A binding site made largely of loops, with acidic and basic side chains scattered among exposed backbone groups and nonpolar patches, poses a mixed chemical problem: a binder must cover the greasy surfaces while compensating the polar groups it takes out of water. The target here was a glyoxalase/bleomycin resistance protein/dioxygenase, possibly a single domain of it, and the binder was a nanobody. All structures were computer models, and the effects on binding were predicted from them, not measured.

Target sequence: MNPLHHHDKLQTDIYESLHVIRMPPFHLAFPVHDLEAARRFYSDLLGCPTGRESDQWIDFNLYGHQIVAHVAPRSEKSSTHHVDGEDVPVPHFGLILEWGDWEKLARKLEDAECRFLIKPGIRFKGQAGEQATMFVSDPSGNALEFKAFRSSEDIFAREKP

Starting nanobody: EVQLVESGGGVVQPGGSLRLSCAASGFTIGSNPMYWYRQAAGIERELIASIYSSGNTFYVDSVKGRFTISRDNSENTMYLQMNSLRAEDTGLYYCTALVRTSPNPYRGDYEQYWGQGTLVTVSS

Residues are numbered sequentially along each chain, not by an antibody scheme. The nanobody's second binding loop, CDR2, met target His33, Asp34, Asp55 and Val71, while CDR3 reached a helical patch around target Phe41 and the stretch from Ala112 to Arg115. Each mutant was built on and compared with the reference, the best design up to that point.

The first mutant had phenylalanine in place of Tyr52, a CDR2 residue that rested against target His33 and Val71. Predicted affinity increased, and this became the reference. The new ring kept those partners and added target Ala72 and Pro73. Nearby, binder Pro33 met target His33, although some contacts lapsed, including the hydrogen bond from binder Ser53 to target Asp34. Losing the hydroxyl probably let the ring settle more fully onto a largely nonpolar surface.

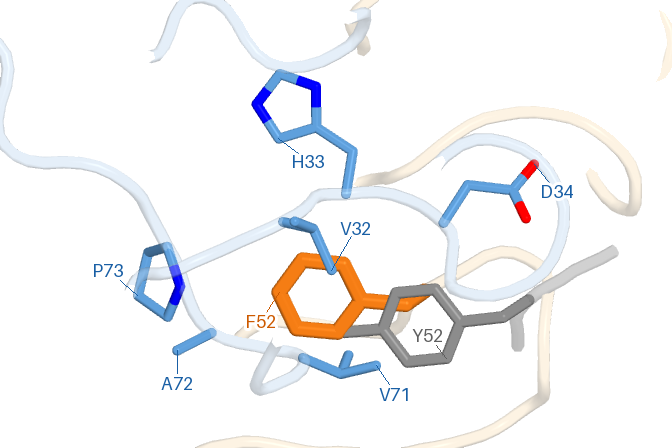
Phenylalanine (orange) in place of Tyr52 (gray), with target residues including His33, Val71, Ala72 and Pro73 in blue. Here and below, any dashes link polar atoms that lie close in one sampled model; the text goes by what most predictions agree on, which may be fewer bonds.

Next came glutamate in place of Pro33 in CDR1, with threonine in place of Asn56 in CDR2. The proline had touched target His33, and the asparagine had hydrogen-bonded to the backbone of target Asp55. The pair came out ahead in the prediction, and both were carried forward. Glu33 lay against target His33 and formed a salt bridge with Arg74, whereas Thr56 only grazed target Asp55 and Gln56. Binder Tyr35 gained contact with target Pro73 and the Arg74 backbone, and binder Ser53 recovered its hydrogen bond. Charge pairing is a plausible explanation, but this mutant did not separate the replacements.

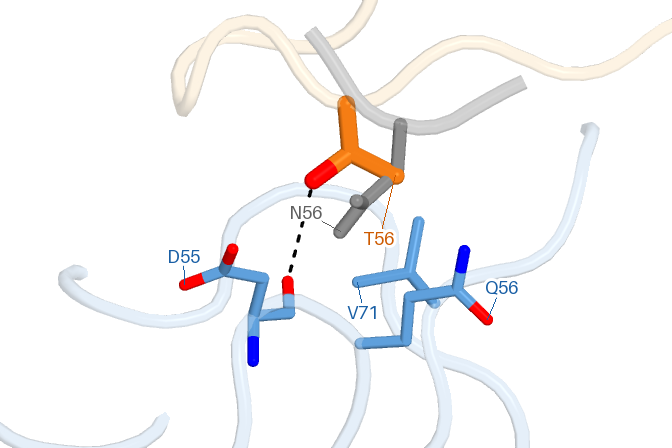
Threonine in place of Asn56, beside target Asp55, Gln56 and Val71.

Glutamate in place of Phe52 was combined with glycine in place of Ser53. The ring had covered target His33 and Val71 through Pro73, and the serine had bonded to target Asp34. Predicted affinity decreased sharply, and the reference stood. No reliable binding arrangement emerged. A charge on a nonpolar patch and a missing hydrogen bond could each have contributed.

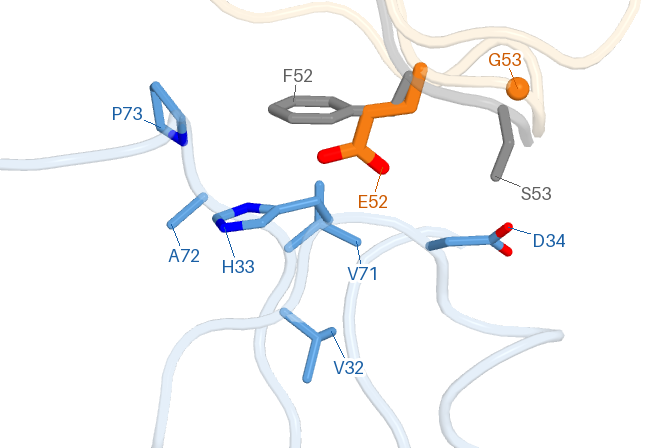
Glutamate and glycine in place of Phe52 and Ser53, overlaid on the reference pose near target His33, Asp34 and Val71 through Pro73.

Aspartate in place of Glu33 shortened the binder side chain that touched target His33 and paired with Arg74. This was expected to reduce affinity and was not kept. The salt bridge disappeared, the carboxylate sat near the like charge of target Asp34, and binder Tyr35 lost its backbone hydrogen bond, though binder Tyr110 picked up target His33. Glutamate's extra methylene seems to position the charge more favorably.

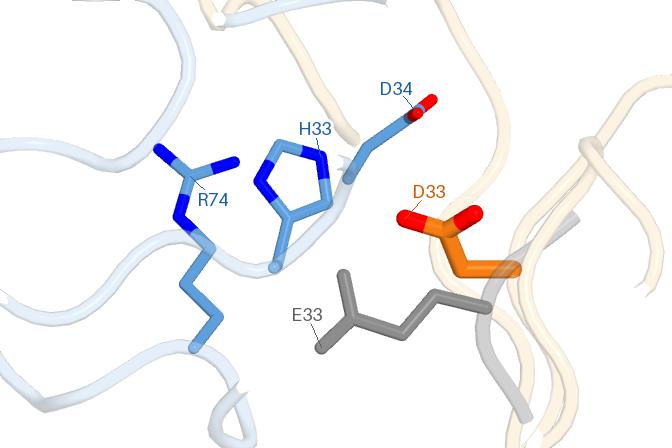
Aspartate in place of binder Glu33, with target His33, Asp34 and Arg74.

In CDR3, valine in place of Tyr106 changed the residue nestled against target Arg40, Phe41, Leu45 and Ala112. The mutant came out far behind in the prediction and was dropped. It could not be placed on the target with confidence, but a small, branched side chain presumably could not span this helical patch as a ring did.

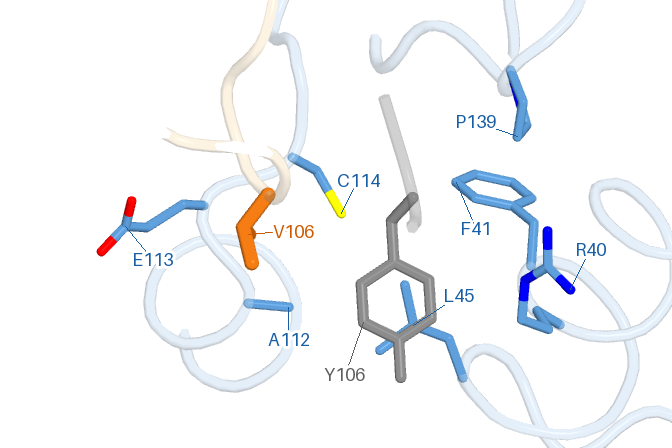
Valine in place of Tyr106, overlaid on the reference pose among target Arg40, Phe41, Leu45 and Ala112.

Phenylalanine in place of Tyr106 removed only the hydroxyl from the ring on that same patch. Predicted affinity was essentially unchanged, and tyrosine stayed. Phenylalanine touched the same target residues, suggesting that the ring did the work and the hydroxyl mattered little.

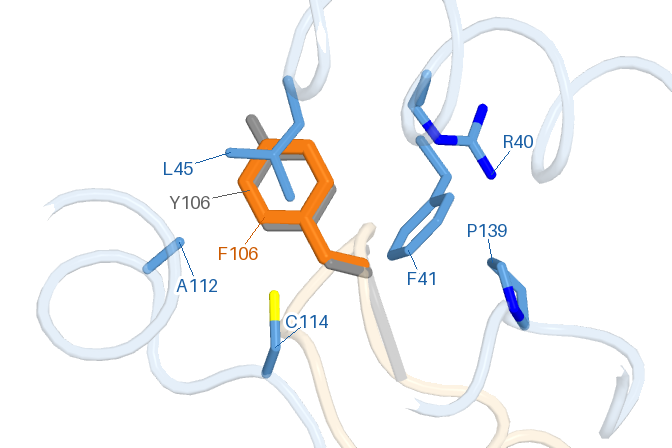
Phenylalanine in place of Tyr106, with target Arg40, Phe41, Leu45 and Ala112.

Another mutant carried asparagine in place of Ser53 and isoleucine in place of Asn104. The serine had hydrogen-bonded to target Asp34, and the CDR3 asparagine to the backbone of target Ala112 and Glu113. A large decrease in predicted affinity followed, and neither was retained. The modelling gave no dependable pose. Isoleucine's side chain cannot form hydrogen bonds, which may have mattered, but the larger residue at position 53 could share the blame.

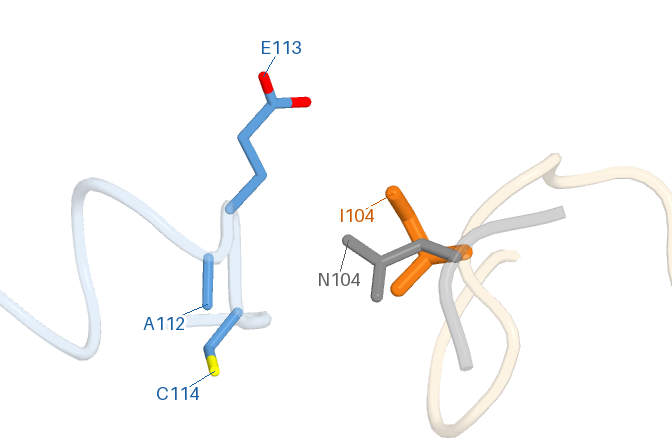
Isoleucine in place of Asn104, overlaid on the reference pose beside target Ala112, Glu113 and Cys114.

Tyrosine in place of Leu98 altered a CDR3 residue that, in the current reference, leaned on target Arg74. The replacement was expected to enhance affinity and joined the reference. Tyrosine had the same partner, so the contacts alone did not explain the gain. An aromatic face can interact favorably with arginine's flat, positive guanidinium group, which is one possible reason.

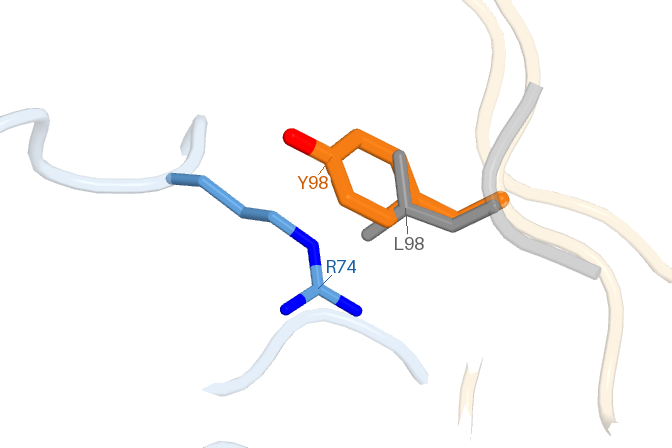
Tyrosine in place of Leu98, next to target Arg74.

Methionine in place of Gly108 added a side chain where CDR3 had only brushed target Asp138 and Pro139. It came out behind in the prediction, so glycine remained. Methionine reached target Ala37 and Pro139, and binder Tyr35 gained packing against target Arg74, but binder Arg107 lost touch with target Cys114. The loop may have needed glycine's small size or backbone freedom more than the added contact.

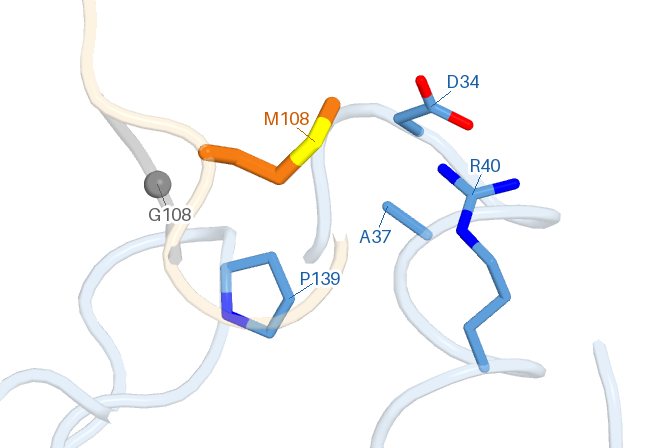
Methionine in place of Gly108, with target Asp34, Ala37, Arg40 and Pro139.

Aspartate in place of Glu33 was then paired with asparagine in place of Thr56. The glutamate had engaged target His33 and Arg74; the threonine by now bonded to the target Asp55 backbone and touched Gln56 and Val71. Predicted affinity decreased greatly, leaving the reference as it was. This time aspartate held the salt bridge, and asparagine kept the backbone bond, but both lost their predecessors' packing, and binder Phe52 parted from target His33. Preserving the polar links was apparently not enough without the surrounding fit.

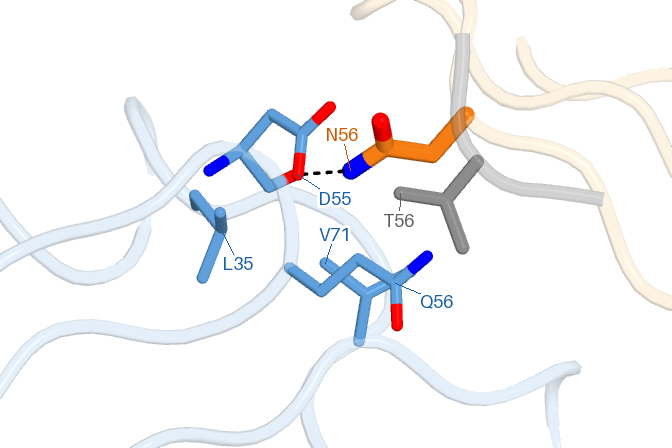
Asparagine in place of Thr56, with target Leu35, Asp55, Gln56 and Val71.

Arginine in place of Asn104 came with glycine in place of Asp109, both in CDR3. The asparagine had bonded to the backbone of target Ala112 and Glu113, while the aspartate scarcely reached target Arg115. The combination was expected to reduce affinity and was set aside. Arginine formed a salt bridge with target Glu113 but lost the backbone bonds, and glycine made no lasting contact. The ion pair may have been a poor trade, although a more flexible loop could also have been costly.

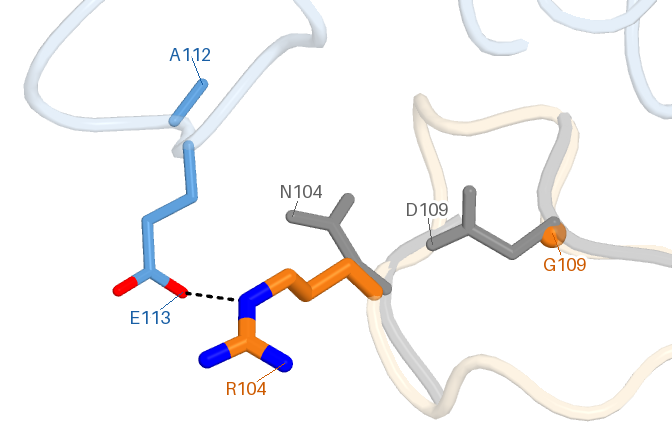
Arginine and glycine in place of Asn104 and Asp109, with target Ala112 and Glu113.

Tyrosine in place of Arg107 changed a CDR3 residue that hydrogen-bonded to the target Glu113 backbone and lay along Cys114 and Arg115, close to the latter's positive charge. Predicted affinity decreased, and arginine was retained. Tyrosine preserved the packing but not the hydrogen bond, while the backbone of binder Pro105 gained a bond to target Arg40. The lost bond was probably worth more than relief from the like charge.

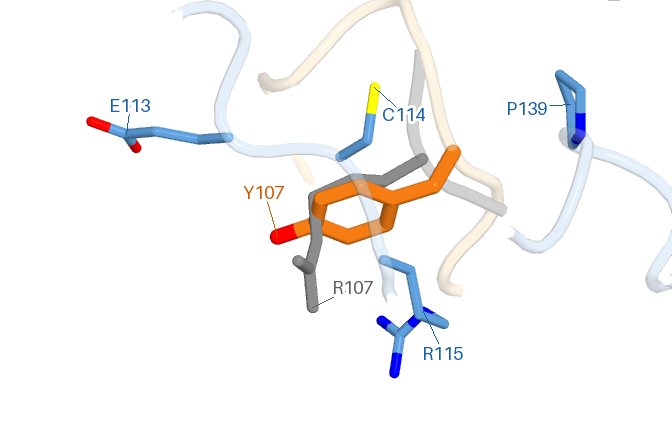
Tyrosine in place of Arg107, with target Glu113, Cys114, Arg115 and Pro139.

The next mutant had lysine in place of Glu33 and phenylalanine in place of Tyr110. The glutamate had contacted target His33 and Arg74, and the CDR3 tyrosine had skimmed target Asp34, Arg74 and Pro139. In the prediction it came out far behind, and it was discarded. Lysine turned to target Val71, phenylalanine settled against target His33, Asp34 and Ala37, and binder Tyr35, Leu47 and Phe52 each gave up a contact while CDR2 gained others. Reversing the charge beside target Arg74 plausibly unsettled this region, though its effect was not isolated.

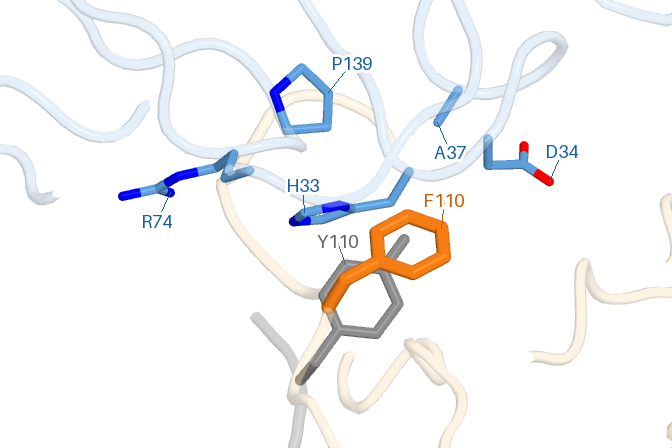
Phenylalanine in place of Tyr110, with target His33, Asp34, Ala37, Arg74 and Pro139.

Leucine in place of Tyr98 was tested with tryptophan in place of Tyr106. The first tyrosine had rested on target Arg74, the second on the helical patch around target Phe41. Together they were expected to reduce affinity substantially, and neither was adopted. Both kept their partners, and tryptophan added target Cys114, so the contacts offered little explanation. Undoing the earlier gain at position 98 likely cost something, and the larger ring may have fitted less comfortably.

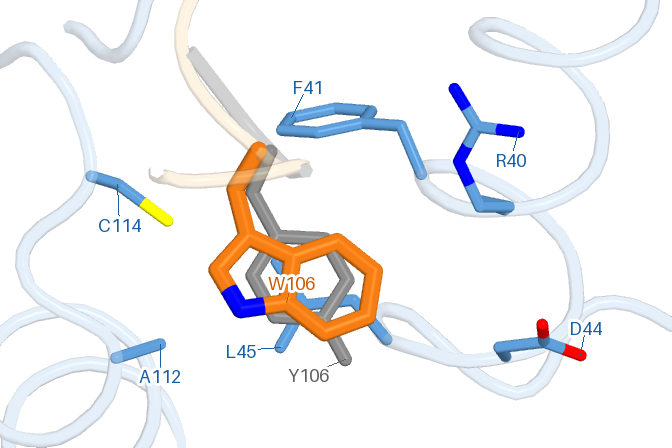
Tryptophan in place of Tyr106, with target Arg40, Phe41, Leu45, Ala112 and Cys114.

Asparagine in place of Thr56 was also tried alone, where threonine bonded to the target Asp55 backbone and touched Gln56 and Val71. The prediction was about level, and threonine stayed. Asparagine kept the bond and shifted its packing to Asp55. This tolerance suggests that binder position 33 mattered more in both mutants that changed positions 33 and 56 together.

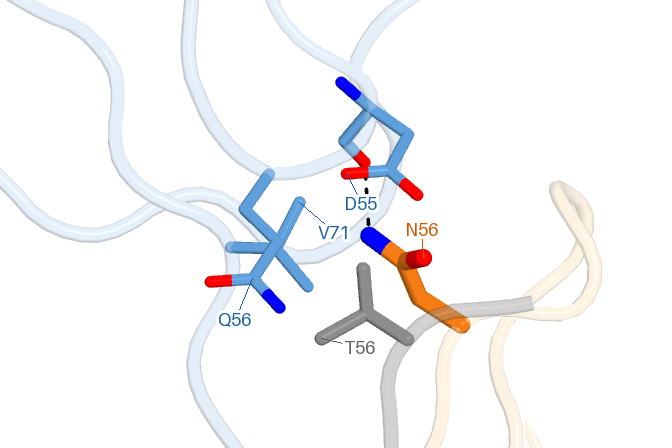
Asparagine in place of Thr56, beside target Asp55, Gln56 and Val71.

The best design overall carried Glu33, Phe52, Thr56 and Tyr98. It came out far ahead of the starting nanobody in the prediction, with a confidently modelled interface.

Final nanobody: EVQLVESGGGVVQPGGSLRLSCAASGFTIGSNEMYWYRQAAGIERELIASIFSSGTTFYVDSVKGRFTISRDNSENTMYLQMNSLRAEDTGLYYCTAYVRTSPNPYRGDYEQYWGQGTLVTVSS

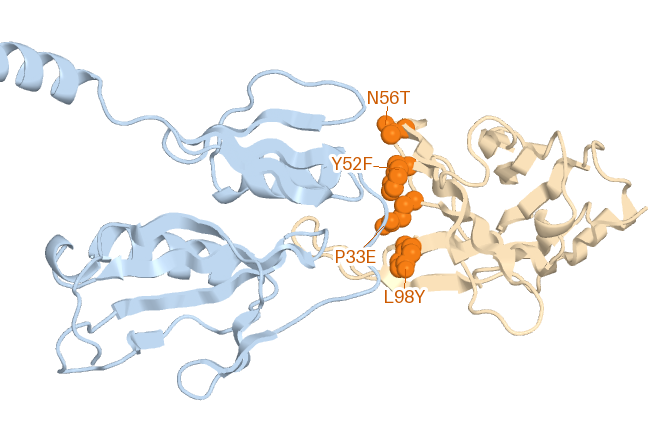
The final complex, with the target pale blue, the binder pale orange and the side chains that differ from the start as orange spheres.

The predictions favored a binder that held two regions of this target. Around target His33 and Val71 through Arg74, they preferred glutamate at binder position 33 for charge and reach, phenylalanine at 52 for nonpolar packing, and tyrosine at 98 against the arginine, supported by binder Tyr35, Leu47 and Phe58. Either threonine or asparagine at binder position 56 could bond to the target backbone. At the helical patch and its adjoining loop, they favored tyrosine or phenylalanine at binder position 106, with Asn104 and Arg107 hydrogen-bonding to the target backbone and glycine at 108. The replacements to avoid were a shorter acid at 33, a small side chain at 106, tyrosine at 107 and bulk at 108. A positive charge at 33, a negative one at 52 and the loss of Asn104 also looked unfavorable, though each was tested only alongside another replacement.